A minibinder against a DUF4468 protein

Our target is a DUF4468 domain-containing protein from Ignavibacteria. Its binding site combines strands rich in hydrophobic and aromatic side chains with loops and helical segments, and includes several glutamates.

Here is the target: MQKYLLIFCLLFIAAKFSHGQNVNHNWKPLTINDAQRIWYDRSQLDTINSPTFDIWILEMHRPTLSLEGISENIMRTKTLYIVDLQQYKFGLKQVVYYDPSNQIIKSFKYDTNSITEEYKYIFPITENSFMQKLIDELLRLRKQKESAK

We start from this helical, 63-residue minibinder: MSAEEKRRELFKEFRRLLRKLARSMGLPKEEAKWLMSFVTYKFQADLGPSEDDAEIEAEDEEE

Predicted starting complex, target first:
Amino acid sequence: MQKYLLIFCLLFIAAKFSHGQNVNHNWKPLTINDAQRIWYDRSQLDTINSPTFDIWILEMHRPTLSLEGISENIMRTKTLYIVDLQQYKFGLKQVVYYDPSNQIIKSFKYDTNSITEEYKYIFPITENSFMQKLIDELLRLRKQKESAK
Amino acid sequence: MSAEEKRRELFKEFRRLLRKLARSMGLPKEEAKWLMSFVTYKFQADLGPSEDDAEIEAEDEEE
Repeated sequence: MQKYLLIFCLLFIAAKFSHGQNVNHNWKPLTINDAQRIWYDRSQLDTINSPTFDIWILEMHRPTLSLEGISENIMRTKTLYIVDLQQYKFGLKQVVYYDPSNQIIKSFKYDTNSITEEYKYIFPITENSFMQKLIDELLRLRKQKESAK
Repeated sequence: MSAEEKRRELFKEFRRLLRKLARSMGLPKEEAKWLMSFVTYKFQADLGPSEDDAEIEAEDEEE
């Protein structure tokens, strides 16, 4: 009788199901101060060799963020941005909102393949923005790799 | 042009692009509101608060 094996397998499946919503990320600080607490996924940034790319950004909200139309308090936001360095613009591909207990409040995916290029990269990258800081970090990392050779 | 006027014009243009995006995606009204709130928050977090922002947002909602 393998009742204990079945129970163990169900527990293992449940653990994987919990992890299925959290992709392995290598979070590194992008800007951490009293106003902003933002990390980027270093593993994605290290592999970028194209003028267009995707990047996950994590933000922690202290105090918790309140948005119009959302009753829950938001502690963390994980956002997948798409970036085009030739146009110097970016777009939004996915957003996940988390409560103080690290449970998903809402998750949105935006189908960027079904919209025109004009709307895919619609937001300009502005001076002093978090996205400008991300690009600066990308360039810094590339220079470090060249110097280490 | 002053730094305050430049920020005001940038925020207006940003709001215009955001409305255009929400319409192009055909988002339900509640999801569009949520998207607009979040993206506006990100803009304000980068550039700091301004008293003009609430008035600009109110003008958008009357549309």

No experiment stands behind these structures or binding outcomes; all are predictions. We compare each variant with the best design so far, its parent. Mutations are always in the binder.

Once Leu47Tyr is made, the predicted interaction is strengthened. In helix 2, leucine only grazes target Glu127. Tyrosine hydrogen-bonds to that residue's backbone and to Thr126, and rests against Asn128, so a polar aromatic seems to suit this target loop. This variant becomes the parent.

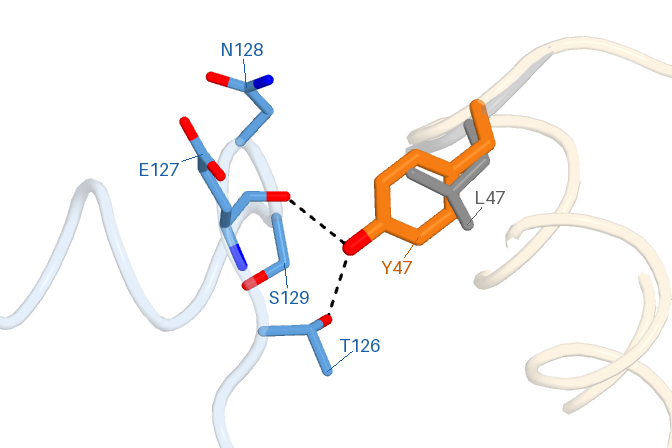
Leu47Tyr beside target Thr126 to Ser129, with the old side chain gray, the new orange and target residues blue. Here and below, any dashes link polar atoms that lie close in one sampled model; the text follows the consensus of the predictions, so the two can differ.

After Leu35Tyr and Ala45Ser, the binder is expected to hold on far more loosely. Both sit in helix 2, where leucine brushes target Leu92, Phe108 and Tyr110, and alanine brushes Gln36. The variant cannot be placed reliably on the target, and we cannot apportion blame.

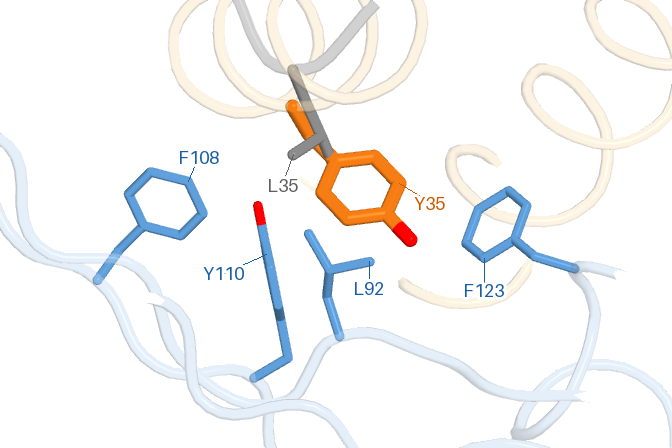
Leu35Tyr with target Leu92, Phe108, Tyr110 and Phe123.

Following Lys33Tyr, the modelled complex shows severely impaired binding. Either side chain at this helix 2 position only skims target Glu68. Losing a positive charge near that glutamate may matter, but the direct contacts explain little.

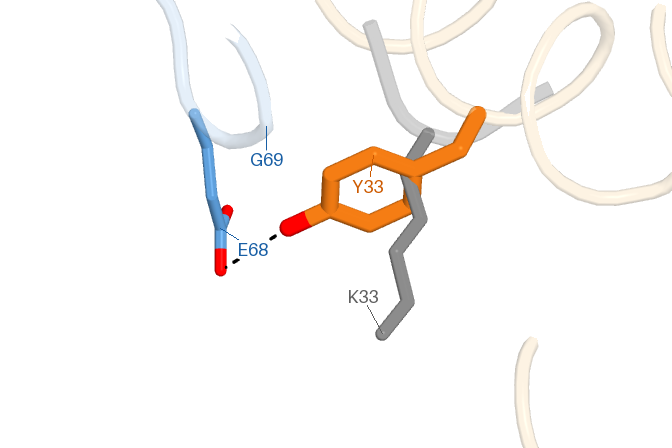
Lys33Tyr near target Glu68 and Gly69.

With Leu10Ser, the computed interaction is badly undermined. Leucine in helix 1 lies against target Thr126, whereas serine finds no steady partner. Binder Phe14 also loses that threonine, suggesting that leucine's bulk supports the surrounding packing.

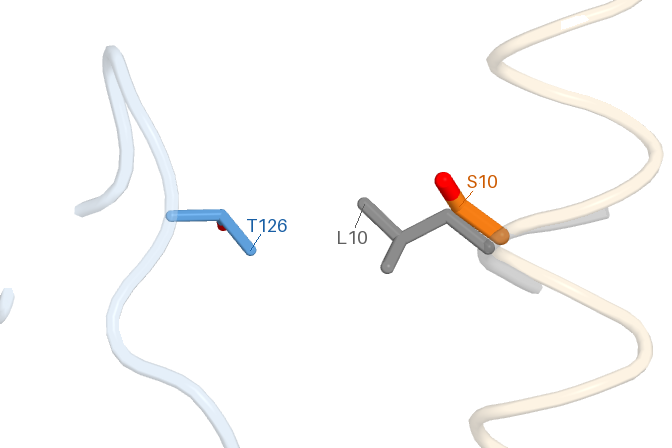
Leu10Ser beside target Thr126.

After Leu35Tyr alone, the predicted hold is much looser. Tyrosine presses against target Leu92 and Tyr110, which leucine hardly reaches, but binder Phe14 and Tyr47 lose contacts with target Thr126 and Glu127. The larger ring may nudge the binder out of position.

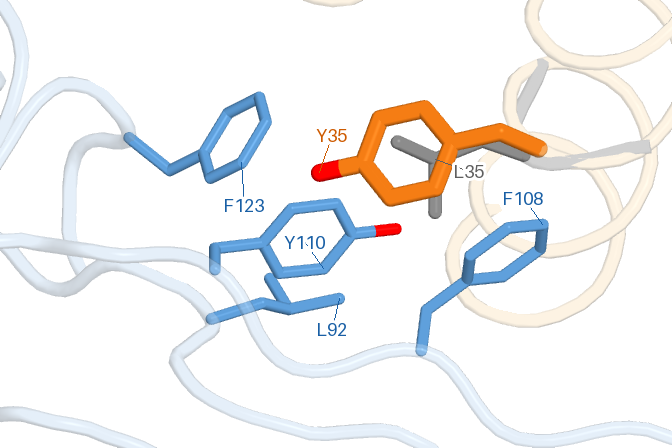
Leu35Tyr among target Leu92, Phe108, Tyr110 and Phe123.

Following Leu17Val, computed binding is greatly impaired. This helix 1 leucine spans target Ile122 and Phe123, while valine reaches only Ile122. Valine is also hydrophobic, but apparently too short, and it is generally less comfortable in a helix.

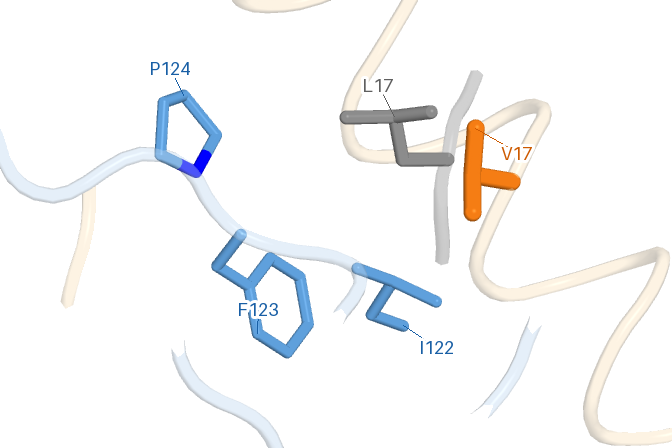
Leu17Val with target Ile122, Phe123 and Pro124.

Once Trp34Val is made, the modelled interaction is stronger. Valine in helix 2 keeps tryptophan's contacts with target Ile70, Tyr97 and Phe108, trading Lys106 for Gly69. Binder Phe38 and Val39 now reach target Leu92 and Phe123, so less bulk may let the helix settle. We carry Val34 forward.

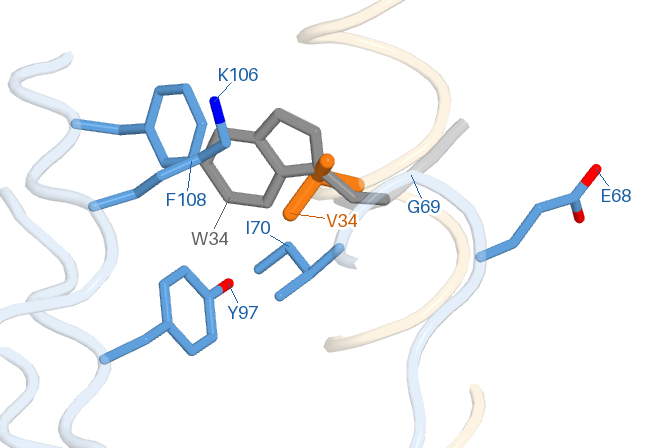
Trp34Val among target Gly69, Ile70, Tyr97, Lys106 and Phe108.

After Val34Gly, the binder is predicted to hold more loosely than its new parent. Glycine gives up valine's packing and merely brushes target Leu67 and Glu68. This position seems to need a compact hydrophobic group, and glycine may also loosen the helix.

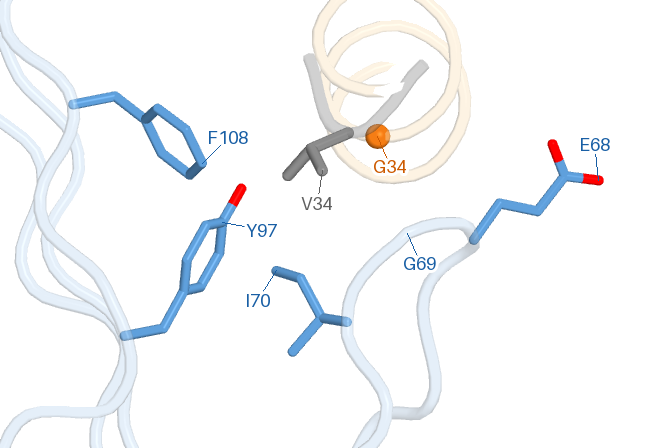
Val34Gly with target Gly69, Ile70, Tyr97 and Phe108.

Following Phe38Trp and Asp46Gln, both in helix 2, predicted binding is impaired. Tryptophan gains target His61 and Leu65 but loses Leu92. Glutamine exchanges aspartate's hydrogen bonds to target Gln36 and the Phe130 backbone for one to Thr126. Either mutation could be responsible.

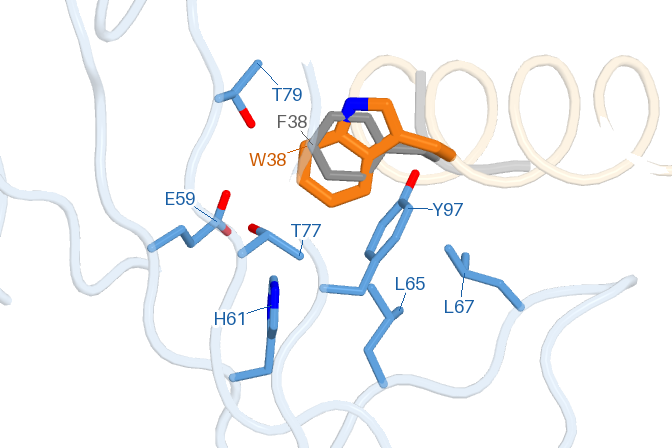
Phe38Trp among target His61, Leu65, Leu67, Thr77 and Tyr97.

With Ala45Tyr, the computed interaction is sharply weakened. Alanine sits against target Gln36, and tyrosine extends to Ile38 as well. However, the neighboring binder Asp46 loses its hydrogen bond to Gln36, perhaps crowded out by the ring.

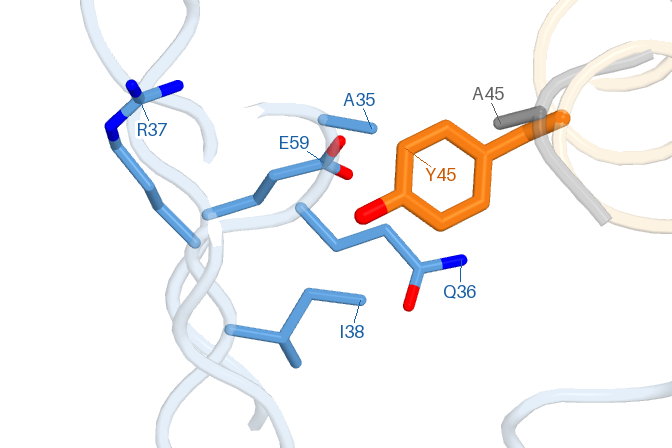
Ala45Tyr beside target Gln36 and Ile38.

After Ser37Val and Val39Ile in helix 2, the expected grip is far looser. Valine keeps serine's contact with target Leu67 but has no hydroxyl to hydrogen-bond to the Glu68 backbone. Position 39 meets target Leu92 and Phe123 as before. The lost bond is a plausible cause, though the pair doesn't isolate it.

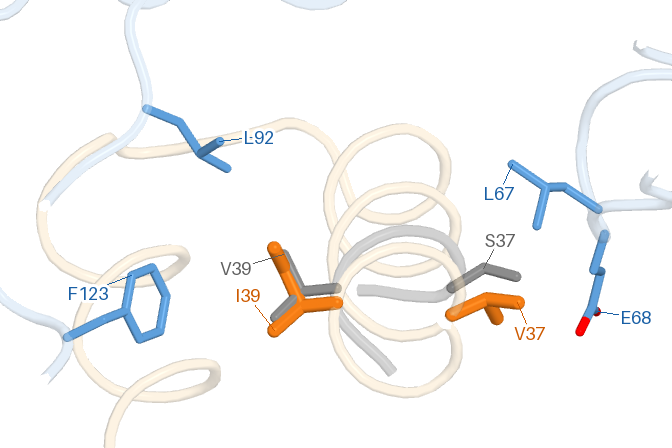
Ser37Val and Val39Ile with target Leu67, Glu68, Leu92 and Phe123.

Following Leu27Phe, modelled binding is essentially unchanged. Both side chains lean on target Tyr110 from the loop between helices 1 and 2. The ring finds no new partner, and the parent keeps leucine.

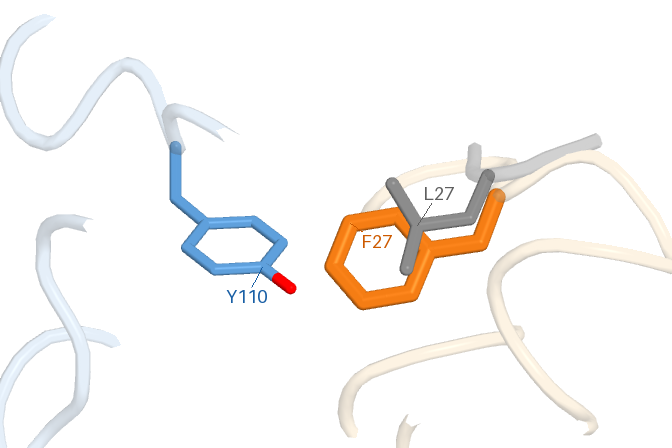
Leu27Phe beside target Tyr110.

Once Ala45Leu and Asp46Phe are made, the predicted interaction is severely undermined. Leucine only skirts target Gln36, where alanine rests. Phenylalanine touches target Gln36 and Phe130 without aspartate's hydrogen bonds to them. Added bulk and lost polarity could both contribute.

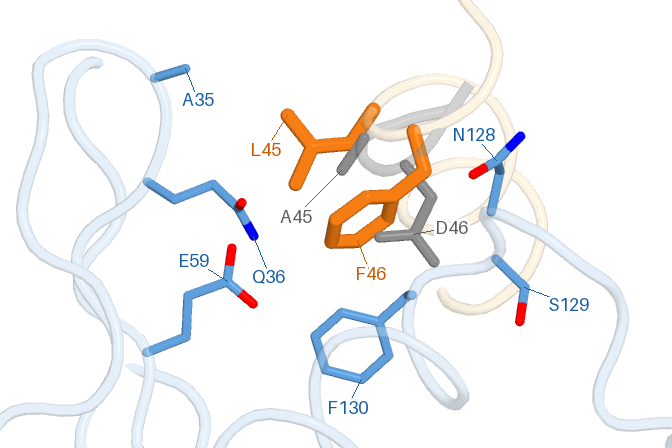
Ala45Leu and Asp46Phe near target Gln36, Ser129 and Phe130.

After Leu17Val and Asp46Val, the computed hold is much weaker. Val17 again misses target Phe123, while Val46 forfeits the hydrogen bonds and scarcely meets target Thr126. Since Leu17Val is costly alone, we cannot size the second mutation's effect.

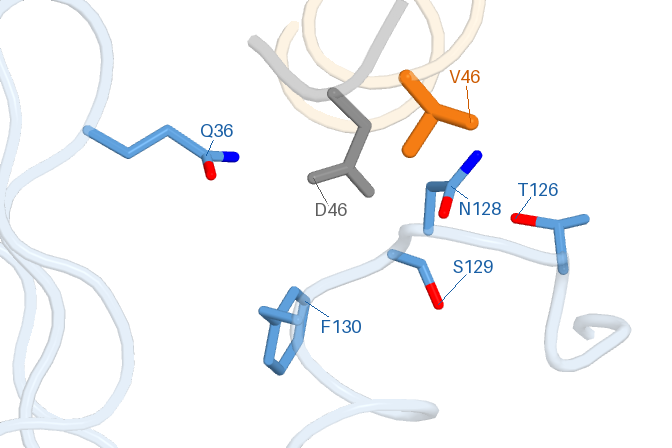
Asp46Val with target Gln36, Thr126, Ser129 and Phe130.

Following Lys42Glu, predicted binding is greatly impaired. Lysine in helix 2 forms a salt bridge with target Glu59 and lies against Phe130. Glutamate would probably repel Glu59, although there is no trustworthy model of this complex to show it.

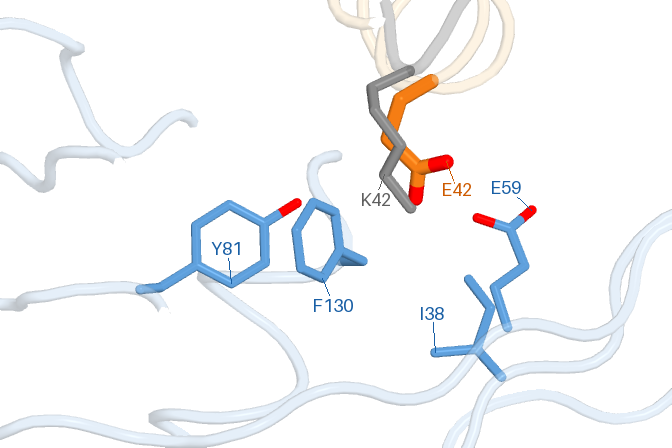
Lys42Glu among target Ile38, Glu59, Tyr81 and Phe130.

With Leu21Phe and Ser24Ala in helix 1, the modelled interaction is strengthened. Phenylalanine keeps target Ile122 and trades Tyr119 and Phe123 for Tyr110 and Ile115. Alanine, like serine, rests on target Tyr119. The ring may fill this hydrophobic patch better, and alanine may steady the helix, but neither is tested alone. Both join the parent.

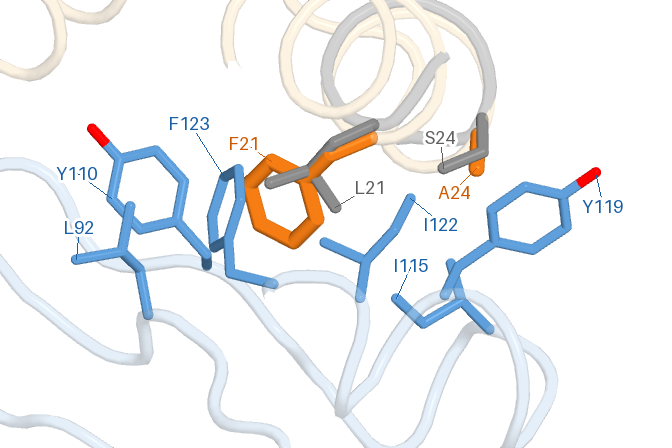
Leu21Phe and Ser24Ala with target Tyr110, Ile115, Tyr119, Ile122 and Phe123.

After Ala45Leu and Asp46Tyr, the binder is expected to hold far more loosely. Leucine keeps alanine's contact with target Gln36. Tyrosine hydrogen-bonds to the target's Glu127 backbone, abandoning aspartate's bonds to Gln36 and Phe130. That looks like a poor exchange, though leucine may share the cost.

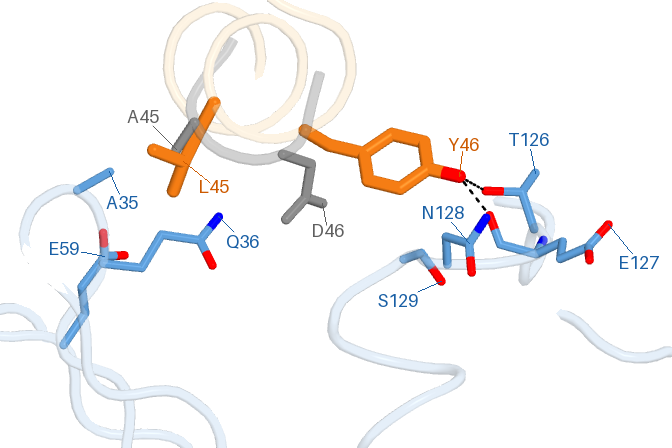
Ala45Leu and Asp46Tyr near target Gln36, Glu127, Asn128 and Ser129.

Following Met25Leu, computed binding is about the same. At the end of helix 1, both residues cover target Tyr110, Asp111 and Ile115, suggesting that similar hydrophobic bulk suffices. Methionine stays.

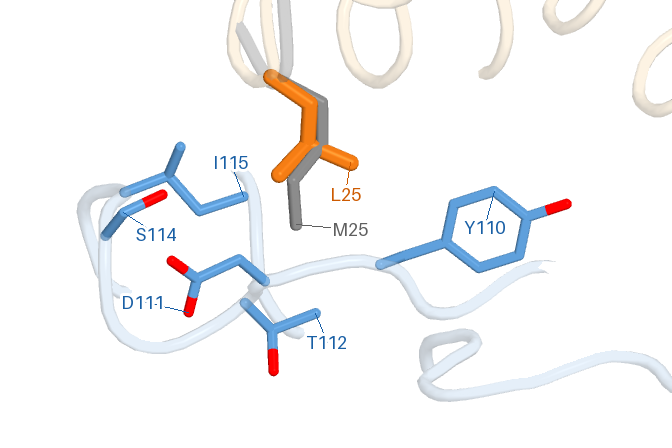
Met25Leu beside target Tyr110, Asp111 and Ile115.

The best design overall carries Leu21Phe, Ser24Ala, Trp34Val and Leu47Tyr. It is predicted to bind far better than the start, with a confidently modelled interface.

Here is its sequence: MSAEEKRRELFKEFRRLLRKFARAMGLPKEEAKVLMSFVTYKFQADYGPSEDDAEIEAEDEEE

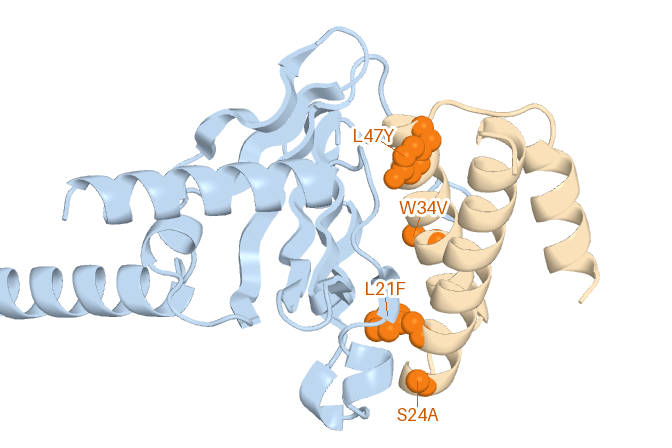
The final complex, with the target pale blue, the binder pale orange and side chains that differ from the start as orange spheres.

So what does this target want? Along binder helix 1, the predictions favor a hydrophobic face: Leu10 against target Thr126, Leu17 across Ile122 and Phe123, and Phe21 paired with Ala24. Positions 25 and 27 tolerate the hydrophobic alternatives tried.

Along helix 2, they favor compact valine at 34, leucine at 35, alanine at 45 and, less certainly, phenylalanine at 38. Around that packing they prefer polar partners: lysines at 33 and 42 near target Glu68 and Glu59, and Tyr47 bonding to the target's Thr126 loop. The hydrogen bonds of binder Ser37 and Asp46 also look worth keeping, although that evidence comes from paired mutations.

The predictions argue against shortening the leucines at 10 and 17, removing the side chain at 34, putting tyrosine at 33, 35 or 45, and reversing the charge at 42.